Researcher: How does an antibody grip a helical surface where exposed greasy side chains lie among charged ones? The target is an Hpt domain-containing protein from Candidatus Kryptonium thompsoni.

Target: MGDIPADEWKKLIKFFIDTAEEKVNQMKKALETKDLKVIQLYAHQLKGSGEAFGFQEITEISELIEQKCILDSCSDDELCKMIQKLSDTIEKFKSRYIN

Starting Fv, numbered sequentially along each chain: VH: QVQLVQSGAEVKKPGASVKVSCKASGYTFDDLVISWVRQAPGQGLEWMGVIVSPLAQLYAQKLQGRVTMTTDTSTSTAYMELRSLRSDDTAVYYCARIVRMTLDVWGQGTTVTVSS VL: DIQMTQSPSSLSASVGDRVTITCRASEDINNALSWYQQKPGKAPKLLIYASSKLQTGVPSRFSGSGSGTDFTLTISSLQPEDFATYYCQQYYSLFTFGQGTKLEIK

Modelled complex:
């Protein structure tokens, strides 16, 4: 999956991206109350679904966020930065594949 | 290690429906991207469709209108329902997880026999 | 629909042989091709993805090559456990499987 997928896959890719945007929004909200379990859950889900479509960068950032939450091993500022990088990456894929 | 465990064998009459389940084992929480594939006796593999949890699906054109795929993310379970069964729907039905657009983990298969 | 044609439909070979199975797509699929092994009564097992990348846990005697329309699965030295049916699958535009190649012991 290095090239833009055929149009037949586009419906599923759009669904993935829309869902990923909502999950990132929920992660940002969960960070306000330092609810690492919610952040971990959504990061785990995005790792799996990003992997399914071969969206390597989404999968890698999500895995890092998940592991930092499991280990409770980074500051809120570091976690915020990683979540924002994930958000920016999803927007990049949205522009490439949907718009 | 991830495993997909499917429901047991089914025997059905023509015109009935069948619903096969596929549970991901070894996951705590996951959004499933699951493809369904069937294999008639002595035949090759036939793709049926794919579901992205919770409710985005693509179906093979041949099956459009007869198949419904769903997921339950709280139990990490995918379902495939095939309606208006015919004798040529007799097959082993597999679920498989999609990774990098390929099918990397397969369920054990569910035999569905359609006979009068 | 992208059609996938495998050759040969079946072949007989001996332990230690080098075996080659081919798969042809009806149109250019880049490298969006996977290979599966299936033993009787068992689910298929992924061997190769992206035309040439070996799935984790698959022995290195398996290799894949090709791009565009013509693809090859090679087993460099056939082992007893390799007697099975092999399927290619394109994933460029939805999914389509080849009809299978049955590899039998000679």
């Amino acid at each position: 999956m290095g090239d833009i997928p055929a149009d037949e896959w586009k419906k599923l890719i759009k669904f993935f991206i829309d869902t990923a945007e909502e999950k990132v929004n929920q992660m940002k909200k969960a960070l306000e109350t330092k609810d690492l379990k919610v952040i971990q859950l959504y990061a785990h889900q995005l790792k799996g679904s990003g992997e399914a479509f071969g969206f390597q960068e989404i999968t890698e950032i999500s895995e890092l966020i998940e592991q930092k939450c499991i280990l409770d091993s980074c500051s809120d500022d570091e976690l915020c930065k990683m979540i924002q990088k994930l958000s920016d990456t999803i927007e990049k894929f949205k522009s490439r594949y949907i718009n | 290690q991830v495993q997909l465990v499917q429901s047991g064998a089914e025997v059905k009459k023509p015109g009935a429906s069948v619903k096969v389940s596929c549970k991901a084992s070894g996951y705590t929480f996951d959004d499933l991207v699951i493809s369904w594939v069937r294999q008639a006796p002595g035949q090759g593999l036939e793709w049926m469709g794919v579901i992205v949890s919770p409710l985005a699906q693509l179906y093979a054109q041949k099956l459009q209108g007869r198949v419904t795929m769903t997921t339950d993310t709280s139990t990490s379970t995918a379902y495939m329902e095939l309606r208006s069964l015919r004798s040529d729907d007799t097959a082993v039905y597999y679920c498989a997880r999609i990774v990098r657009m390929t099918l990397d983990v397969w369920g054990q298969g569910t035999t569905v026999t359609v006979s009068s | 629909d992208i059609q996938m044609t495998q050759s040969p439909s079946s072949l007989s070979a001996s332990v230690g042989d080098r075996v080659t199975i081919t798969c042809r797509a009806s149109e250019d699929i880049n490298n969006a091709l996977s290979w599966y092994q299936q033993k009787p009564g068992k689910a298929p097992k992924l061997l190769i993805y992206a035309s040439s990348k070996l799935q984790t846990g698959v022995p290195s005697r398996f290799s894949g090559s090709g791009s565009g329309t013509d693809f090859t699965l090679t087993i460099s030295s056939l082992q007893p456990e390799d007697f099975a049916t092999y399927y290619c699958q394109q994933y460029y535009s939805l999914f389509t499987f080849g009809q299978g190649t049955k590899l039998e012991i000679k």

Modeller: It has to cover the nonpolar patches without stranding polar groups. All structures and outcomes here are computed, and none is measured.

Researcher: What do heavy-chain D31F and V99I do?

Modeller: They are predicted to weaken binding. Phe31 lies against target Ser49 and Phe53 but gives up the aspartate's salt bridge to target Lys23, plausibly a poor exchange. Ile99 touches target Glu51 as valine does.

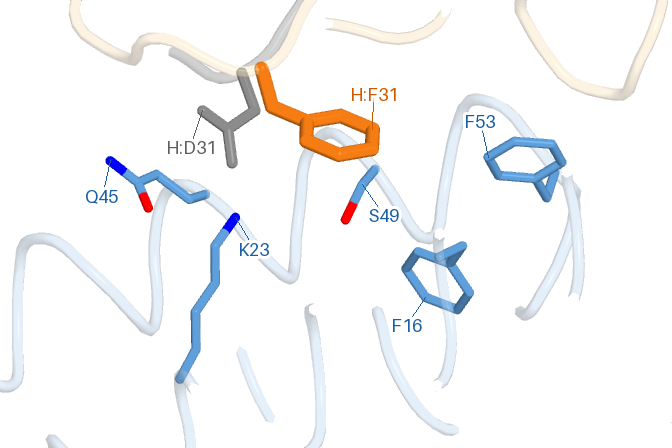
Heavy-chain D31F near target Lys23, Ser49 and Phe53, with the old side chain gray, the new orange and target residues blue. These views use one predicted model apiece and draw its polar contacts as dashes; the text goes by what most predictions agree on, which may be fewer bonds.

Researcher: And heavy-chain Q57I with V99A?

Modeller: That variant comes out behind in the prediction. Position 57 loses a hydrogen bond from its backbone to target Lys11, and Ala99 only grazes target Glu51 and Ala52. Either loss could matter.

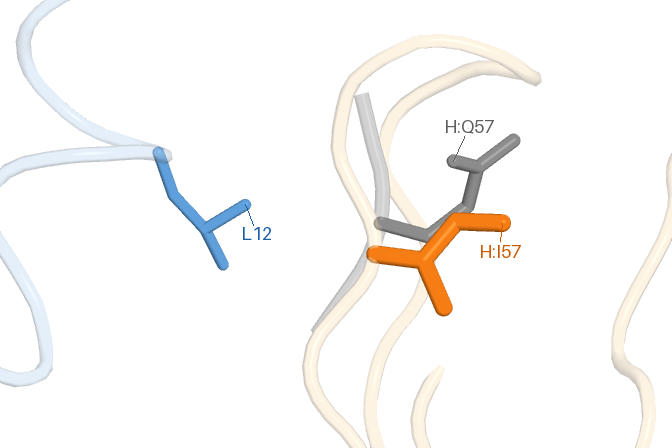
Heavy-chain Q57I beside target Leu12.

Researcher: What about heavy-chain L58I with light-chain A32M?

Modeller: The pair is predicted to boost binding and becomes the reference. Ile58 keeps target Leu12 but leaves Trp9. Where alanine has no steady contact, the long, flexible Met32 reaches target Asp3, Ile4 and Pro5, and heavy-chain Met101 also gains Pro5. Covering that loop may explain the gain, though neither substitution is isolated.

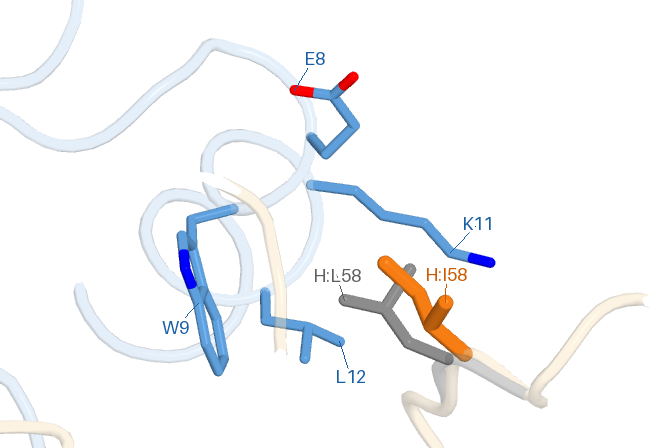
Heavy-chain L58I with target Glu8, Trp9, Lys11 and Leu12.

Researcher: Take heavy-chain Y27F, A56V and R100N, plus light-chain Y92G.

Modeller: This is predicted to bind much more weakly. Light-chain Tyr92 rests on target Pro5 and Ala6, and its backbone hydrogen-bonds to Ala6 and Trp9. Glycine loses nearly all of that, perhaps because the ring steadies the loop. Heavy-chain Val56 adds target Lys11 and Leu12, Asn100 keeps its backbone bonds, and position 27 stays out of contact.

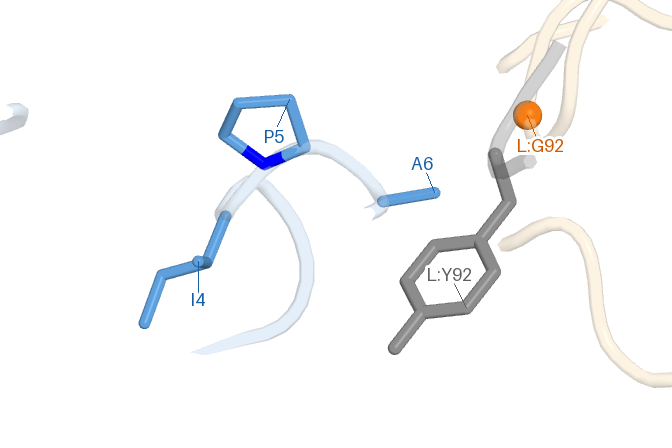
Light-chain Y92G by target Ile4, Pro5 and Ala6.

Researcher: How do heavy-chain D30L and I58W fare?

Modeller: Predicted binding is about unchanged, so the reference stays. Leu30 replaces a hydrogen bond to target His44 with packing on His44 and Gly48, while bulky Trp58 shifts from target Leu12 to Glu8 and Lys11. Gains and losses may cancel.

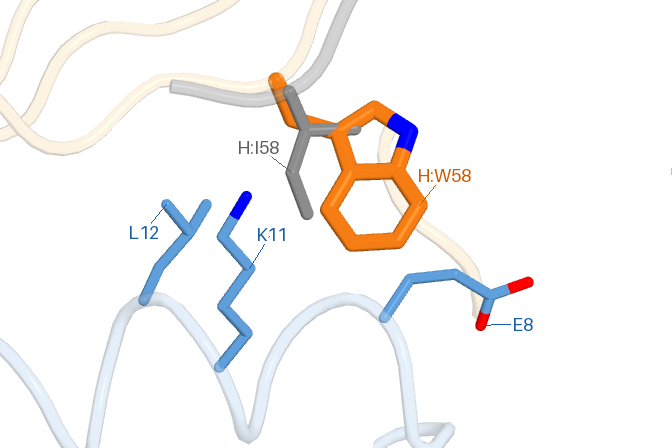
Heavy-chain I58W with target Glu8, Lys11 and Leu12.

Researcher: And heavy-chain V52E with I98M?

Modeller: These are predicted to strengthen binding, and both carry forward. Glutamate seems odd among target Leu12, Phe15 and Phe53, but it keeps those contacts, adds Phe16 and hydrogen-bonds to that residue's backbone. Met98 extends from target Ala52 to Trp9 and Phe53. Longer side chains may fill this hydrophobic patch better, outweighing lost hydrogen bonds to target His44 and Gln45.

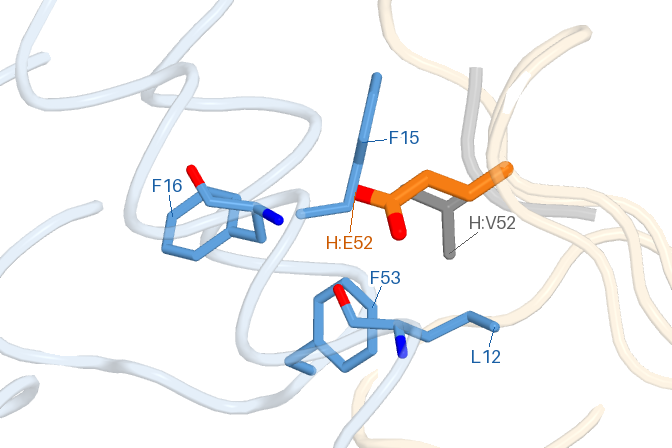
Heavy-chain V52E among target Leu12, Phe15, Phe16 and Phe53.

Researcher: What of light-chain N31L and F95H?

Modeller: They leave the prediction roughly level. Position 31 only brushes target Asp3 either way, and His95 meets target Trp9 as phenylalanine does, suggesting that a more polar ring can serve.

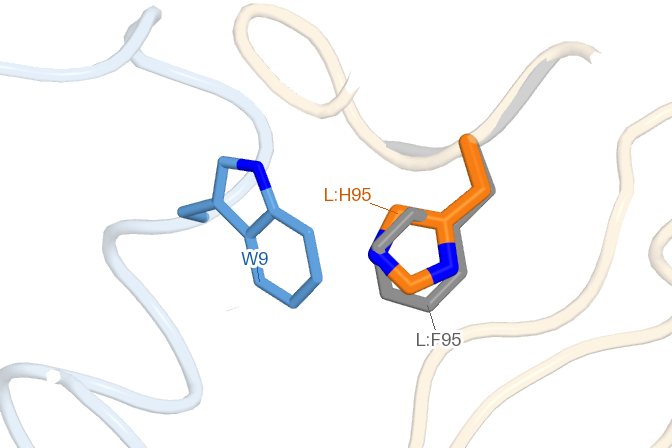
Light-chain F95H against target Trp9.

Researcher: Then heavy-chain V99P with light-chain S93D?

Modeller: Together they are predicted to diminish binding sharply. Asp93 loses serine's hydrogen bond to target Glu8 and puts a negative charge beside that carboxylate. Pro99 still touches target Glu51 but may distort its loop, as neighbouring Arg100 loses target Gly54.

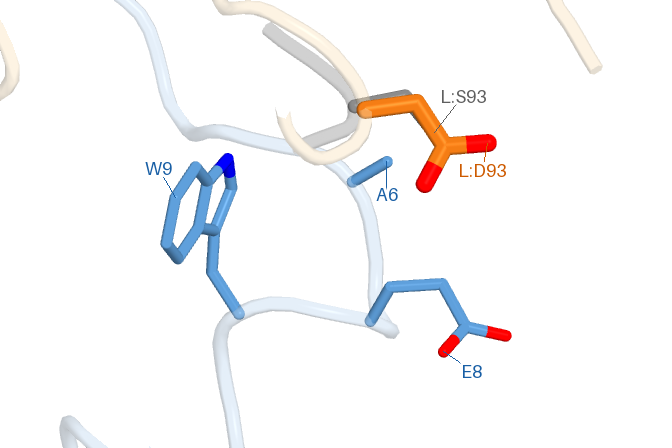
Light-chain S93D near target Ala6, Glu8 and Trp9.

Researcher: Consider heavy-chain E52A and V99A with light-chain N30G and F95Y.

Modeller: The variant comes out about even in the prediction and is not kept. Ala52 retains only target Leu12, Ala99 and Gly30 contribute little or no contact, and Tyr95 stays on target Trp9. The contacts don't explain why shedding so much costs so little.

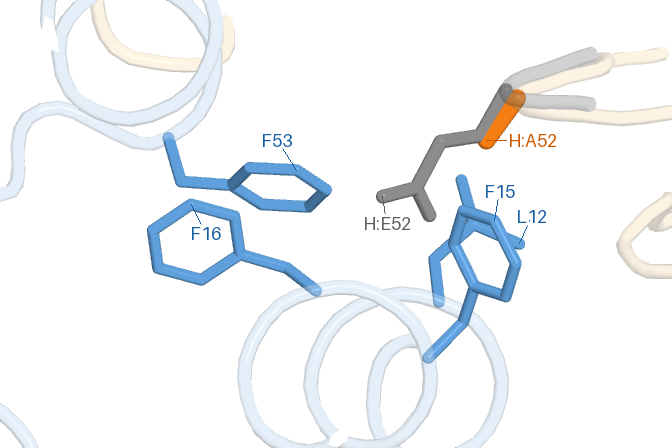
Heavy-chain E52A with target Leu12, Phe15, Phe16 and Phe53.

Researcher: What happens with heavy-chain Y27L and light-chain Y92F?

Modeller: Little changes in predicted binding. Leu27 loses only a glancing touch on target His44. Phe92 preserves tyrosine's packing and backbone bonds, so the hydroxyl appears dispensable.

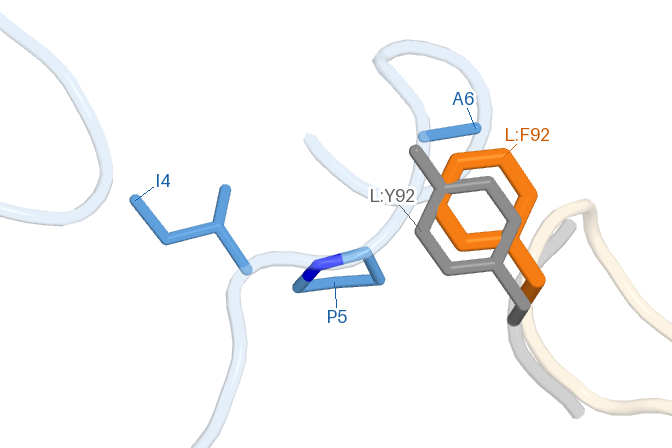
Light-chain Y92F by target Ile4, Pro5 and Ala6.

Researcher: And heavy-chain D31V, I58Y and R100Q with light-chain L94V?

Modeller: That set falls far behind in the prediction. Val31 cannot make the hydrogen bond that Asp31 now forms with target His44, and the shorter light-chain Val94 loses target Trp9. Tyr58 adds target Glu8, but heavy-chain Val50 and Glu52 come off target Leu12. Gln100 keeps arginine's contacts. The damage may be cumulative.

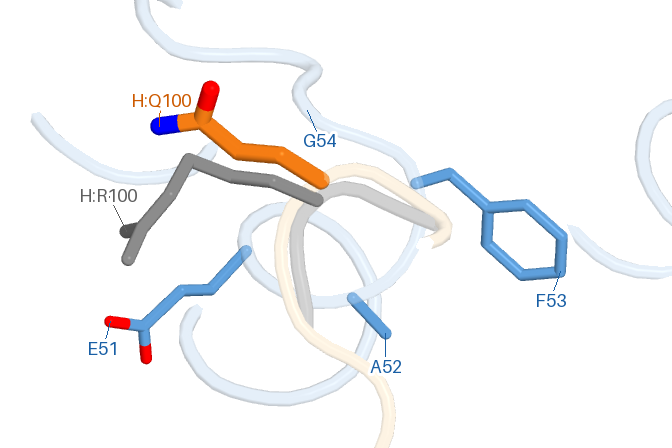
Heavy-chain R100Q along target Glu51, Ala52, Phe53 and Gly54.

Researcher: How about heavy-chain Q57I and V99A with light-chain N30G and F95Y?

Modeller: This variant is predicted to bind more tightly, and all four enter the reference. Ile57 here keeps the backbone bond to target Lys11, and neighbouring Ala56 gains target Leu12. Ala99 and Gly30 shed contact, while Tyr95 holds target Trp9. The same heavy-chain pair is unfavorable in the starting design, so context seems to matter.

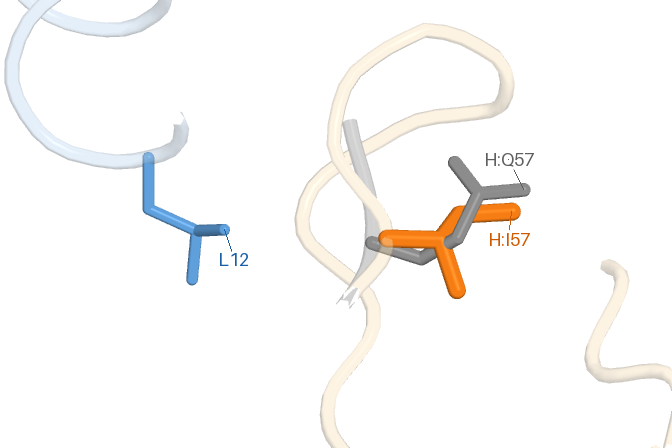
Heavy-chain Q57I next to target Leu12.

Researcher: What follows from heavy-chain L55G and R100F with light-chain S93R and L94A?

Modeller: Binding is predicted to weaken. Gly55 leaves target Phe15, Ala94 scarcely reaches target Glu8 and Trp9, and Arg93 loses the hydrogen bond to Glu8 despite its complementary charge. Phe100 adds packing on target Glu51 and Gln56, apparently too little to compensate.

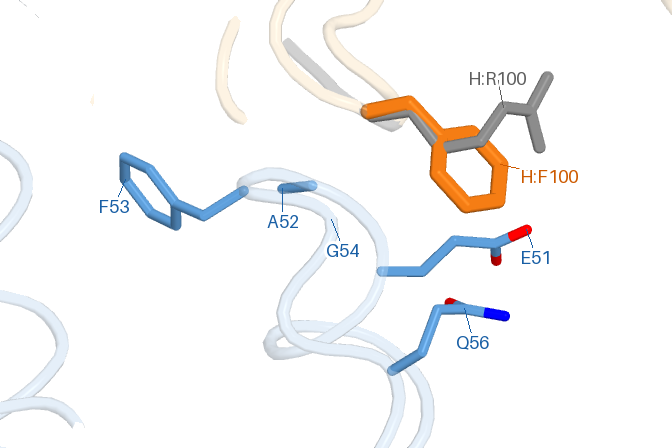
Heavy-chain R100F with target Glu51, Ala52, Gly54 and Gln56.

Researcher: And heavy-chain A56I and I57Q with light-chain M32Y and S93Y?

Modeller: They come out behind in the prediction. Tyr32 gains a hydrogen bond to the backbone of target Asp3 but loses Ile4, and Tyr93 forfeits the bond to target Glu8. Gln57 keeps its backbone bond. Ile56 adds target Lys11 but may crowd its loop, since heavy-chain Leu55 and Glu52 both lose interactions.

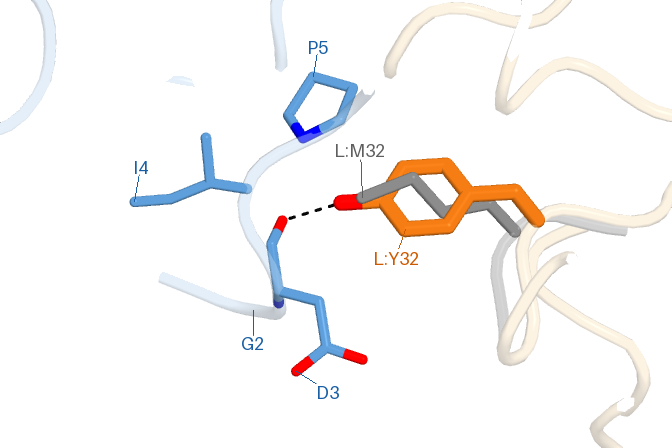
Light-chain M32Y beside target Asp3, Ile4 and Pro5.

Researcher: What about heavy-chain S53L, R100M and M101H with light-chain N31V?

Modeller: They are predicted to diminish binding greatly, and no reliable bound arrangement emerges, so the new contacts are unknown. In the reference, Ser53 touches target Phe15, and Met101 nestles against target Pro5, Trp9 and Phe53. A polar histidine may suit that spot poorly, but no single cause can be assigned.

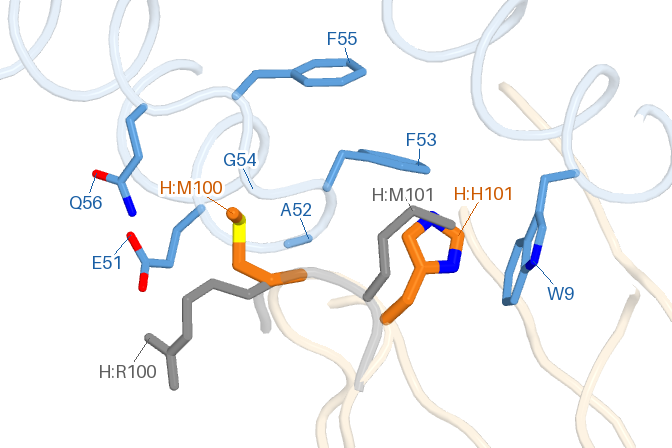
Heavy-chain M101H and R100M, laid onto the earlier design's pose, near target Trp9, Glu51, Ala52 and Phe53.

Researcher: Which design is best overall?

Modeller: The one carrying heavy-chain V52E, Q57I, L58I, I98M and V99A with light-chain N30G, A32M and F95Y. It is predicted to bind far more tightly than the start, with a confidently modelled interface.

Final Fv: VH: QVQLVQSGAEVKKPGASVKVSCKASGYTFDDLVISWVRQAPGQGLEWMGVIESPLAIIYAQKLQGRVTMTTDTSTSTAYMELRSLRSDDTAVYYCARMARMTLDVWGQGTTVTVSS VL: DIQMTQSPSSLSASVGDRVTITCRASEDIGNMLSWYQQKPGKAPKLLIYASSKLQTGVPSRFSGSGSGTDFTLTISSLQPEDFATYYCQQYYSLYTFGQGTKLEIK

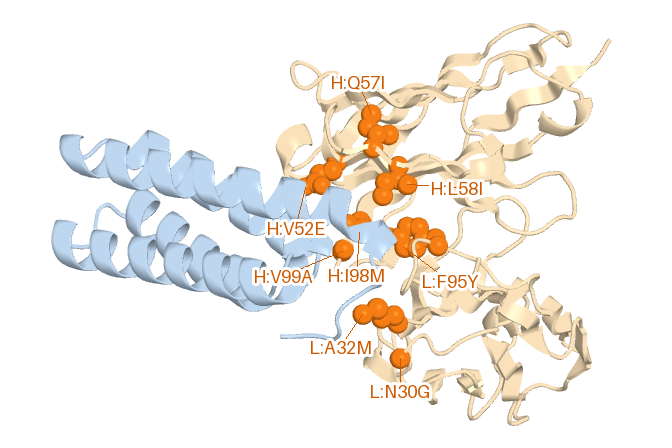
The final complex, with the target pale blue, the binder pale orange and side chains that differ from the start as orange spheres.

Researcher: So what does this target want?

Modeller: The predictions favor close cover of its hydrophobic face. Target Trp9 and Phe53 take flexible methionines at heavy-chain 98 and 101, with light-chain Leu94 and a ring at 95 also meeting Trp9. Target Leu12 and Phe15 are covered by heavy-chain Glu52 and the nonpolar run from 55 to 58, though Glu52 is not shown to be essential. The target's loop from Asp3 to Ala6 suits light-chain methionine at 32 and an aromatic at 92.

Among polar contacts, they favor keeping light-chain Ser93 bonded to target Glu8, heavy-chain Asp31 to target His44, and the backbone of heavy-chain 100 and 101 to target Glu51 and Ala52. They lean against shrinking light-chain 92 or 94, putting charge or bulk at light-chain 93, enlarging heavy-chain 56, placing proline at heavy-chain 99 or replacing heavy-chain Arg100. Each warning is an inference, because these substitutions always come with others.